Shaping a minibinder against TsaB

A small protein that settles on a helical surface must displace water from nonpolar side chains, match their contours, and leave the polar groups among them with suitable partners. That was the problem posed by TsaB from Bacillota, the dimerization subunit of the tRNA threonylcarbamoyltransferase complex, and the starting point was a 64-residue minibinder. Every structure and every effect on binding described here was computed, and none was measured.

Target sequence: MNILAIDTTSTGLSIALVKGEESHYFTKEIGKSGHSATLMPQIDDMLKSHGVSVQNLDAVAVNVGPGSFTGIRIGVSAMTAIAFATGAKRIAVTSFDLIAHQRGEILAAVDAGHGNLYLAKCRNGKVLETSFCEASDAAKISGAVFTTLNDVGQTLAEVVKEKAQNGEYVNVFEPFYMRKSQAEREKDEV

Starting binder sequence: DPEFPFSEEDEPYEEFFRQLFKFLGVDDDEAFDKFMDFFDSNGGDGSDIDDIVKFLKKLLSAAQ

Here is the predicted structure of the unmutated complex.
């Protein structure tokens, strides 16, 4: 089974390729605006380096969020286009799925900018509830678990393999924003 | 703060979509120009993923 998975929701770029029983992955720090220039060349390099044709992908996977609005849009656009062009199945992953993987009960946290946090209570890899946390309240939180860039590629490969084994596919990638865009927030505050 | 310098609407999507088209084997400059015209006409405020995918579906079907 061949699965291509990406995460573009933060300042890093993570790509994982599941090729049968093998997994190949990396995480690279690329900064805030680097995804648009680097994503497609890195996908192409990953596939070519491991002898996988895009037409032979059984599934594609993407982190739908929460995270960077721009990063989510780039990642979701790329994987949706590939899935449509190839007929590959779709596996949706969230930032909380990656944080909660192989952990018991945790409070997962994702940087929401300006000291704010996206939060999720998780148990045994499952998200139980989510919330947005303002910066003033975020300073009082202890014991939150954050994803590190060093582990994202490996975790991504493991999570998508598990979802594929369980038949956890989606018909469409739906971005998981948890917060309205800056433009939408400005309209609401009028 | 993500997107701080300017705003979310100020995104350099042209290079990304050009690379995506090349990756998918769509070698048609006229089709790409039509897609970017569609995207710019709708992308000033609401580059909805569903609309982008719908247009890509149309282009990919026509290229076959």
């Amino acid at each position: 089974m061949n699965i291509l998975a990406i995460d573009t929701t933060s300042t890093g770029l993570s790509i994982a390729l599941v090729k049968g029983e093998e997994s190949h992955y990396f995480t690279k720090e690329i900064g805030k605006s680097g995804h648009s220039a680097t994503l497609m060349p890195q996908i192409d390099d990953m596939l070519k380096s491991h002898g996988v044709s895009v037409q032979n992908l059984d599934a594609v996977a993407v982190n739908v969020g929460p995270g960077s609005f721009t990063g989510i849009r780039i990642g979701v656009s790329a994987m949706t286009a590939i899935a449509f062009a190839t007929g590959a199945k779709r596996i949706a992953v969230t930032s909380f799925d990656l944080i909660a993987h192989q952990r018991g009960e945790i409070l997962a946290a994702v940087d929401a900018g300006h000291g704010n946090l996206y939060l999720a209570k998780c148990r045994n890899g499952k998200v139980l509830e989510t919330s947005f946390c303002e910066a003033s309240d975020a300073a009082k939180i202890s014991g939150a678990v954050f994803t590190t860039l060093n582990d994202v590629g490996q975790t991504l490969a493991e999570v998508v393999k598990e979802k594929a084994q369980n038949g956890e596919y989606v018909n469409v990638f739906e971005p998981f924003y948890m917060r309205k865009s800056q433009a939408e927030r400005e309209k609401d505050e009028v | 703060d993500p997107e701080f310098p300017f705003s979310e609407e100020d995104e350099p999507y042209e290079e990304f979509f050009r690379q995506l088209f090349k990756f998918l084997g769509v070698d048609d400059d006229e089709a790409f120009d039509k897609f970017m015209d569609f995207f710019d006409s709708n992308g000033g405020d609401g580059s909805d993923i569903d609309d982008i995918v719908k247009f890509l579906k149309k282009l990919l079907s026509a290229a076959q």

In the starting model, the binder's first helix lay against target residues including M40, I74 and I82, while its third helix reached target R73, T80, F84 and P175. All substitutions were made in the binder, each time on the running best, which was initially the starting sequence.

Design 1. Consider Y13F + K57L, which improved predicted binding. In the first helix, Y13 had rested on target I74, and F13 kept that contact while adding T70. In the third helix, L57 lay against target F84, as the lysine had. Elsewhere, binder S61 reached F84 and binder E11 left T70. Removing a hydroxyl and a charge may have made these surfaces cheaper to bury, although the two effects could not be separated. The pair became part of the running best.

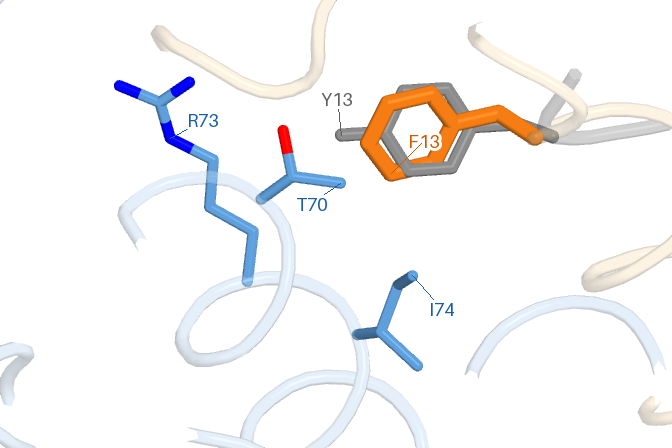
Y13F beside target T70, R73 and I74, with the old side chain in gray, the new one in orange and the target's residues in blue. The close-ups each come from a single predicted structure, whose polar contacts are dashed; only those that persist from model to model count as bonds in the text.

Design 2. F4V + F6W + F16W + I49M, compared with the running best, was predicted to reduce affinity sharply. Binder F4 had touched target G67 and S68, F6 had touched S10 and S68, and I49 had met R73 and P175. Binder F16 had been surrounded by target S36, M40, I74, S77 and A78. The variant could not be placed reliably on the target, so its contacts were unknown. An indole may have been too large for position 16, but any of the substitutions could have contributed, and none was kept.

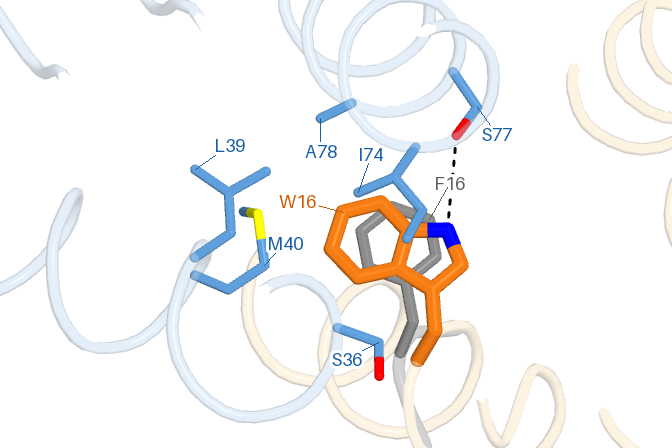
F16W among target S36, L39, M40, I74, S77 and A78.

Design 3. Next came E15Q + F16W, which severely weakened predicted binding. Again no dependable arrangement of the complex emerged. Binder E15 had made no lasting contact with the target, whereas F16 was closely enclosed. Tryptophan at 16 was common to this design and the previous one, which strengthened the suspicion of crowding without isolating it. The running best stood.

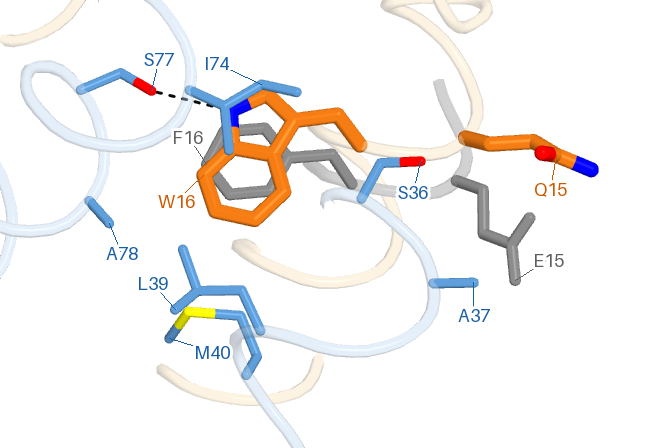
F16W and E15Q with target S36, A37, L39, M40, I74, S77 and A78.

Design 4. Consider P12I + I49F, which strengthened binding in the model. In the first helix, P12 had only grazed target S36, while I12 settled against S33. In the third helix, F49 retained the isoleucine's contacts with target R73 and P175 and extended to V76. Binder E3 also left target H114 and formed a hydrogen bond with S68. A phenyl ring suits a patch made of proline, valine and the hydrocarbon stem of arginine, and replacing proline restores a backbone NH. Either could have helped, and both substitutions were carried forward.

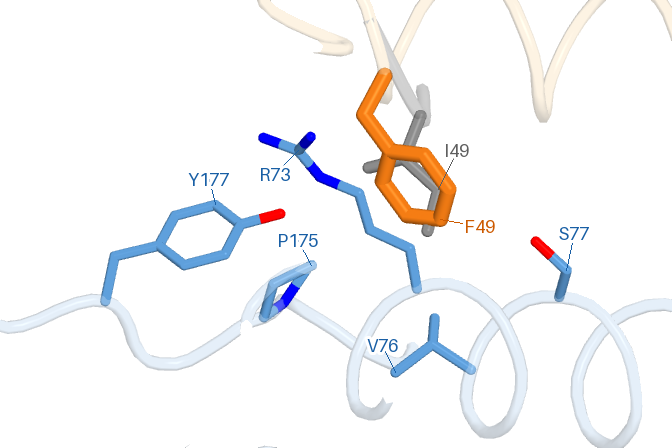
I49F near target R73, V76, S77, P175 and Y177.

Design 5. Q19W + F49S, set against the running best, was predicted to lower affinity greatly. Binder Q19 had lain on target M40, and F49 had covered R73, V76 and P175. The variant had no trustworthy binding geometry. Serine could hardly have filled the space vacated by the ring, and tryptophan may have been awkward beside M40, but their shares of the loss were unresolved. Both were discarded.

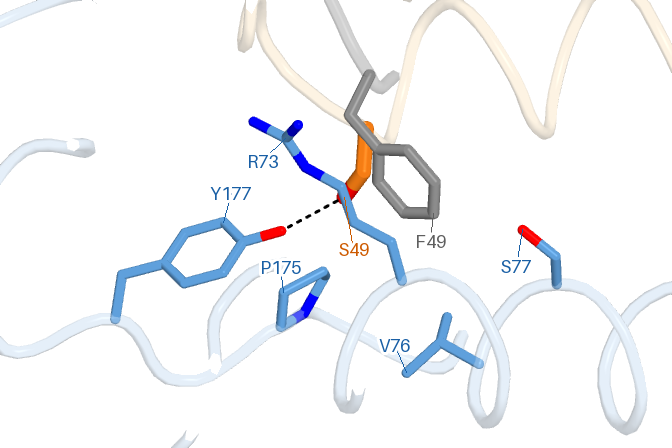
F49S near target R73, V76, S77, P175 and Y177.

Design 6. Take F16A, which on its own caused a large fall in predicted binding. Alanine still touched target S36 and I74 but no longer reached M40, S77 or A78. New contacts of binder L20 with target A78 and binder E9 with target T70 did not compensate, and binder E3 lost its hydrogen bond to target S68. This single substitution gave direct evidence that the ring mattered, most likely because it filled a recess between target helices. F16 was retained.

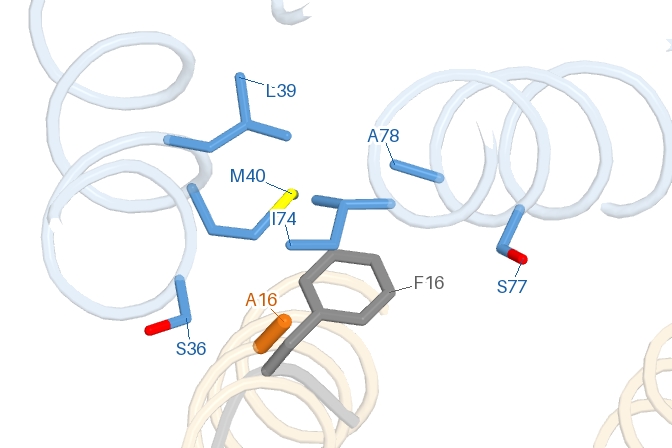
F16A among target S36, L39, M40, I74, S77 and A78.

Design 7. Consider V53L, which enhanced predicted binding. From the third helix, valine had barely reached target S77 and T80, whereas the longer leucine sat against S77. A salt bridge also appeared between binder D45 and target K187, while binder E3 drew back from target S68. The extra carbon plausibly closed a gap, and leucine generally favors a helix more than valine does. L53 joined the running best.

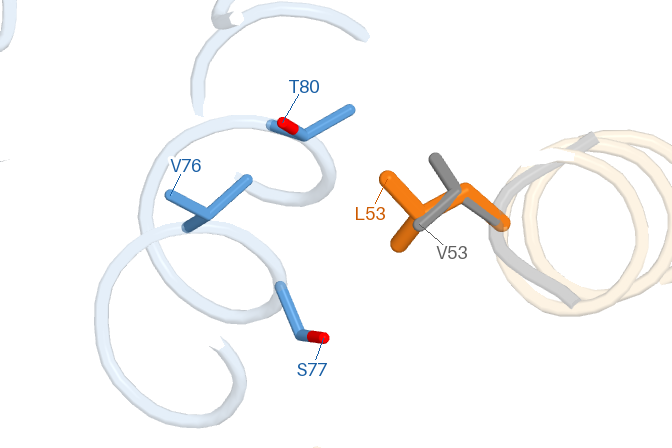
V53L facing target V76, S77 and T80.

Design 8. E3V + F4T + L20F + G46W, relative to the running best, was predicted to cut affinity drastically. Binder E3 had contacted target F69 and Q182, and F4 had brushed K32 and T70. Binder L20 had fitted against target M40 and A81, and the backbone of loop residue G46 had hydrogen-bonded to target R73. No credible placement was found for the variant. Added bulk at 20 or 46 might have disturbed the fit, but no single cause could be assigned, and the set was dropped.

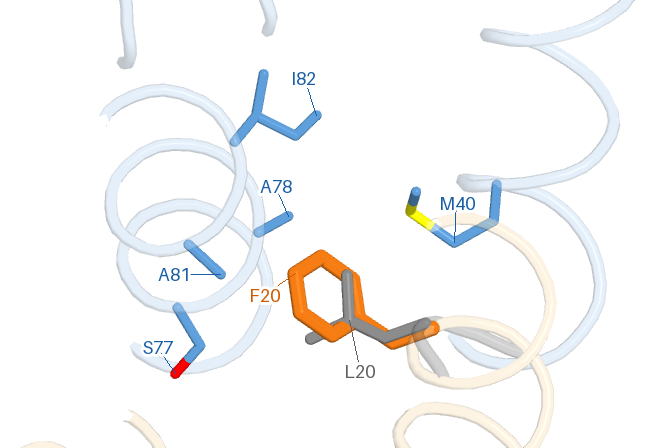
L20F beside target M40, S77, A78, A81 and I82.

Design 9. Turn to D1R + S61H, which weakened predicted binding. The binder's terminal aspartate had made glancing contact with target H114 and Q182, and arginine found no stable partner. H61 lay on target F84 just as serine had. Binder E9 exchanged a hydrogen bond to target T70 for a salt bridge with R73. These contacts did not clearly explain the decline, and neither substitution was kept.

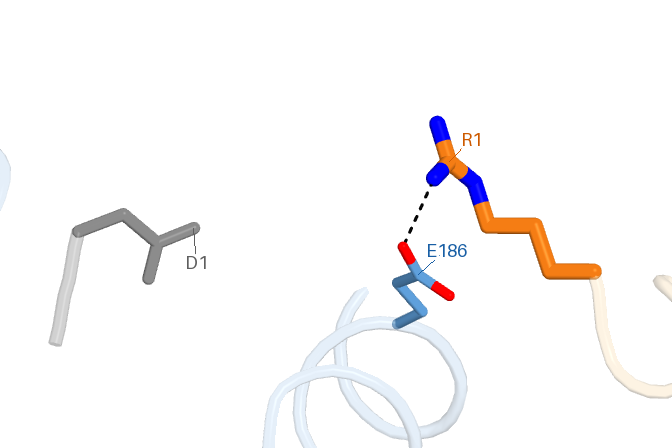
D1R with target E186, the old binder laid onto the new pose.

Design 10. Consider E15T + Q19G + L60I + S61E, which raised predicted affinity. In the first helix, T15 kept the glutamate's contacts with target S36 and A37, while G19 largely gave up the glutamine's contact with M40. In the third helix, I60 added target A85 to the leucine's contacts with A81 and F84, and E61 remained on F84. Binder Q64 gained a hydrogen bond to the backbone of target A85. A closer fit at this end of the helix was one reasonable explanation, though no substitution could be credited alone. All four entered the running best.

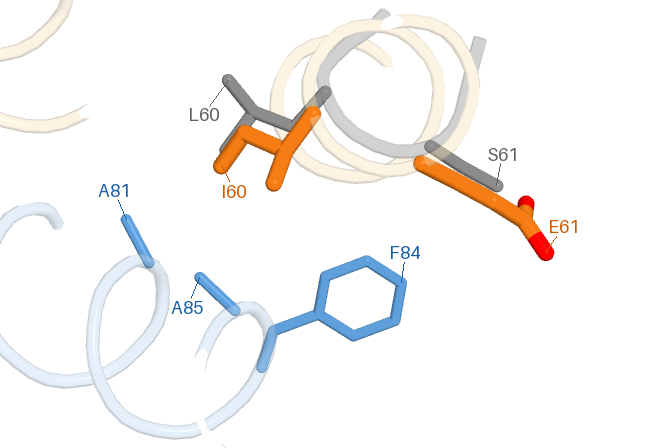
L60I and S61E beside target A81, F84 and A85.

Design 11. F16Y + I60T, compared with the running best, was predicted to reduce affinity steeply. Y16 kept the phenylalanine's neighbors and added hydrogen bonds to target S77 and the backbone of I74 and A78. T60 lost the isoleucine's hold on target A81, F84 and A85, and the bond from binder Q64 to A85 disappeared. Binder F49 and L53 gained contacts with target S77 and T80, respectively. A buried hydroxyl must pay for the water it sheds, so the new bonds may have brought little, while the lost packing at 60 could also account for the result. The pair was rejected.

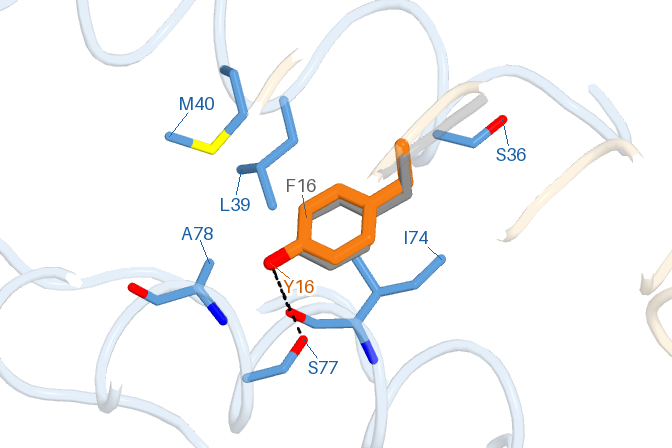
F16Y among target S36, L39, M40, I74, S77 and A78.

Design 12. Take G43M + Q64R, which left predicted binding about where it was. Loop position 43 had no persistent target contact with either residue. R64 lost the glutamine's hydrogen bond to target A85, and binder I60 also slipped from A85, while binder E3 formed hydrogen bonds with target T70. The terminal bond was apparently dispensable, or its loss was offset. The running best was unchanged.

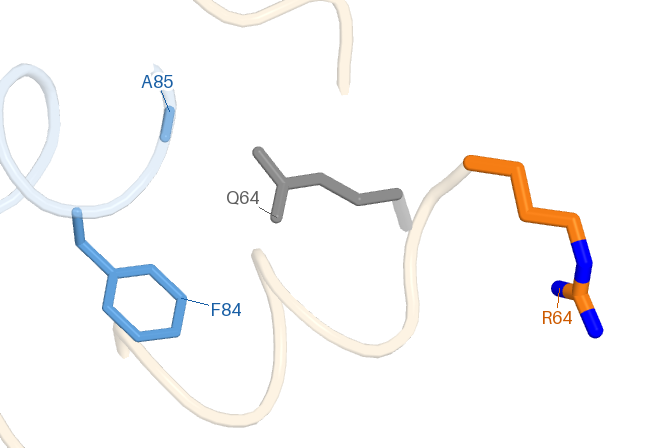
Q64R near target F84 and A85.

Design 13. Consider F13L + L20R, which greatly worsened predicted binding. Binder F13 had spanned target T70, R73 and I74, and L20 had rested on M40 and A81. The variant's position on the target was too uncertain to read contacts from. Leucine offered less surface than the ring, and arginine brought a charge to a nonpolar patch. Either might have been costly, and neither was adopted.

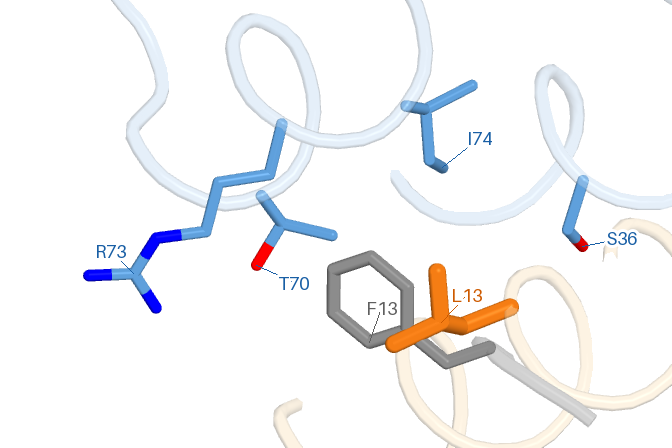
F13L with target S36, T70, R73 and I74, the variant laid onto the earlier design's pose.

Design 14. D1S + P2K + T15E + G46P, judged against the running best, was predicted to diminish affinity markedly. Position 1 stayed free of the target, and K2 lost the proline's contact with target Q182. E15 kept the contacts with target S36 and A37 and added a hydrogen bond to S36. P46 lost the glycine's light touch on target R73 and E184. Glutamate had occupied position 15 in earlier running bests, so suspicion fell more on the terminus and loop, though the contacts did not readily explain so large a drop. The set was abandoned.

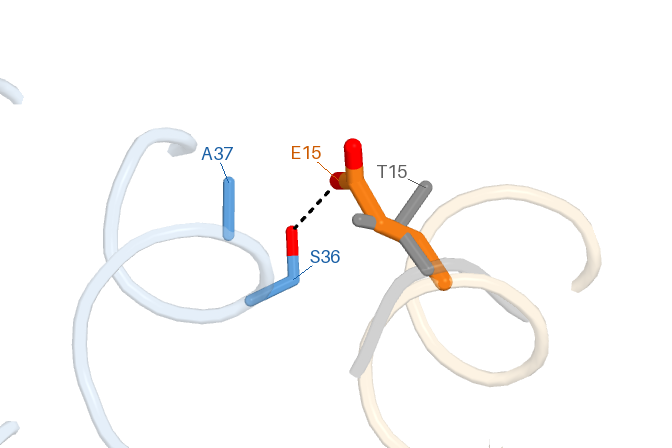
T15E beside target S36 and A37.

Design 15. Turn to D45E + F49Y, which made little difference to predicted binding. Binder D45 had formed a salt bridge with target K187 and a backbone hydrogen bond with S181, whereas E45 only skimmed R73, E184 and K187. Y49 stayed on target R73 and traded contacts with V76 and P175 for hydrogen bonds to S77 and the R73 backbone. The site appeared to accept either ring, although opposing effects of the two substitutions might have cancelled. D45 and F49 were kept.

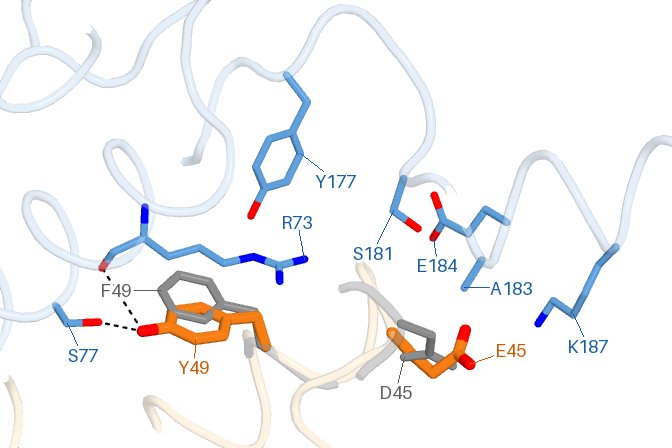
F49Y and D45E with target R73, S77, Y177, S181, A183, E184 and K187.

Design 16. Consider G46P, which by itself lowered predicted affinity. The glycine's faint contacts with target R73 and E184 vanished. Binder F17 also left target S77, while binder F23 reached target L47. Proline restricts the backbone and lacks an amide hydrogen, so it may have distorted the loop leading into the third helix. The decline was smaller than in design 14, suggesting that the other substitutions there had added to the damage. Glycine stayed.

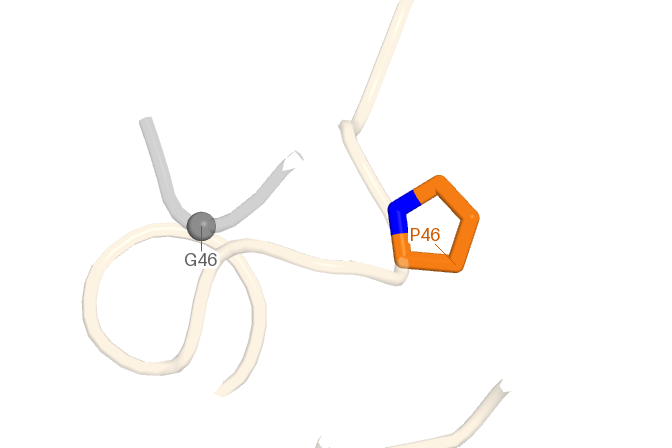
G46P, with the old binder laid onto the new pose and no target residue close enough to be drawn.

Design 17. S41E, compared with the running best, was predicted to leave affinity roughly unchanged. This position in the binder's second helix made no sustained contact with the target as serine or as glutamate, so the added charge presumably remained in water. It was not carried forward.

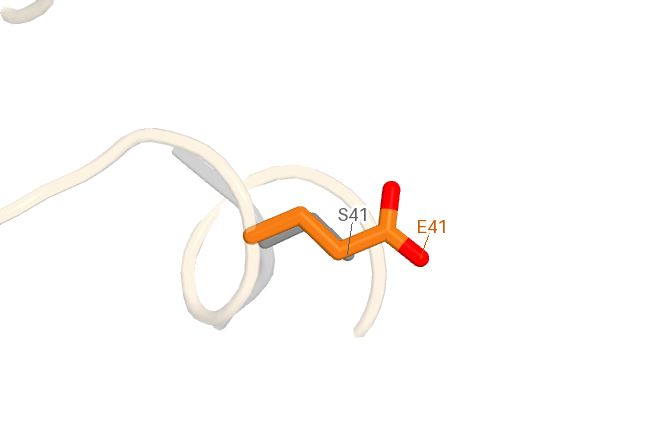
S41E, with no target residue close enough to be drawn.

The best design overall was design 10, which carried P12I + Y13F + E15T + Q19G + I49F + V53L + K57L + L60I + S61E. Its predicted binding was far better than that of the start, and its interface was modelled with confidence.

Final binder sequence: DPEFPFSEEDEIFETFFRGLFKFLGVDDDEAFDKFMDFFDSNGGDGSDFDDILKFLLKLIEAAQ

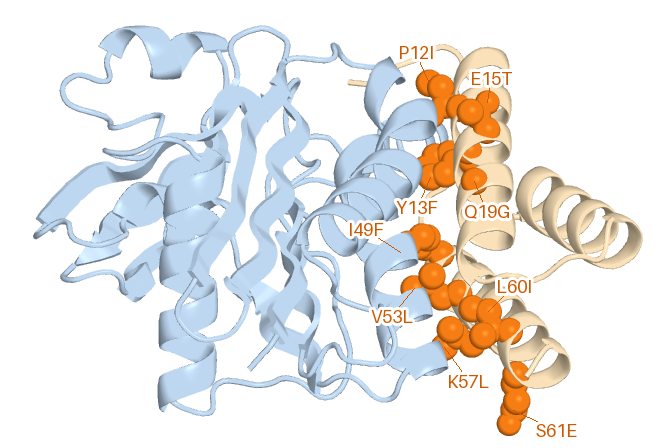
The whole final complex, with the target in pale blue, the binder in pale orange and the side chains that differ from the start as orange spheres.

The predictions favored a largely nonpolar face built from the binder's first and third helices. The clearest preference was for phenylalanine at binder position 16, among target S36, M40, I74, S77 and A78. Alanine there was very costly, and every design containing tryptophan or tyrosine there also scored far below the running best, though always alongside other substitutions. Flanking it were binder F13 on target T70, R73 and I74, and binder L20 on target M40 and A81. Binder F23, which was never varied, covered target M40, I43, V54 and I82.

On the third helix, the predictions favored an aromatic ring at 49 beside target R73, V76 and P175, and leucine at 53 against target S77. Aliphatic side chains at 57 and 60, around target F84, also belonged to improved designs, but only the benefit of L53 was shown in isolation. Salt bridges from binder E9 to target R73 and from binder D45 to target K187 bordered this face, and the loop preferred glycine to proline at 46. The models argued against that proline and against shrinking F16. Less directly, they argued against extra bulk at 16 or 20, a charge at 20, and small polar residues at 49 or 60. Added hydrogen bonds were no guarantee of better predicted binding, which more often accompanied a closer nonpolar fit.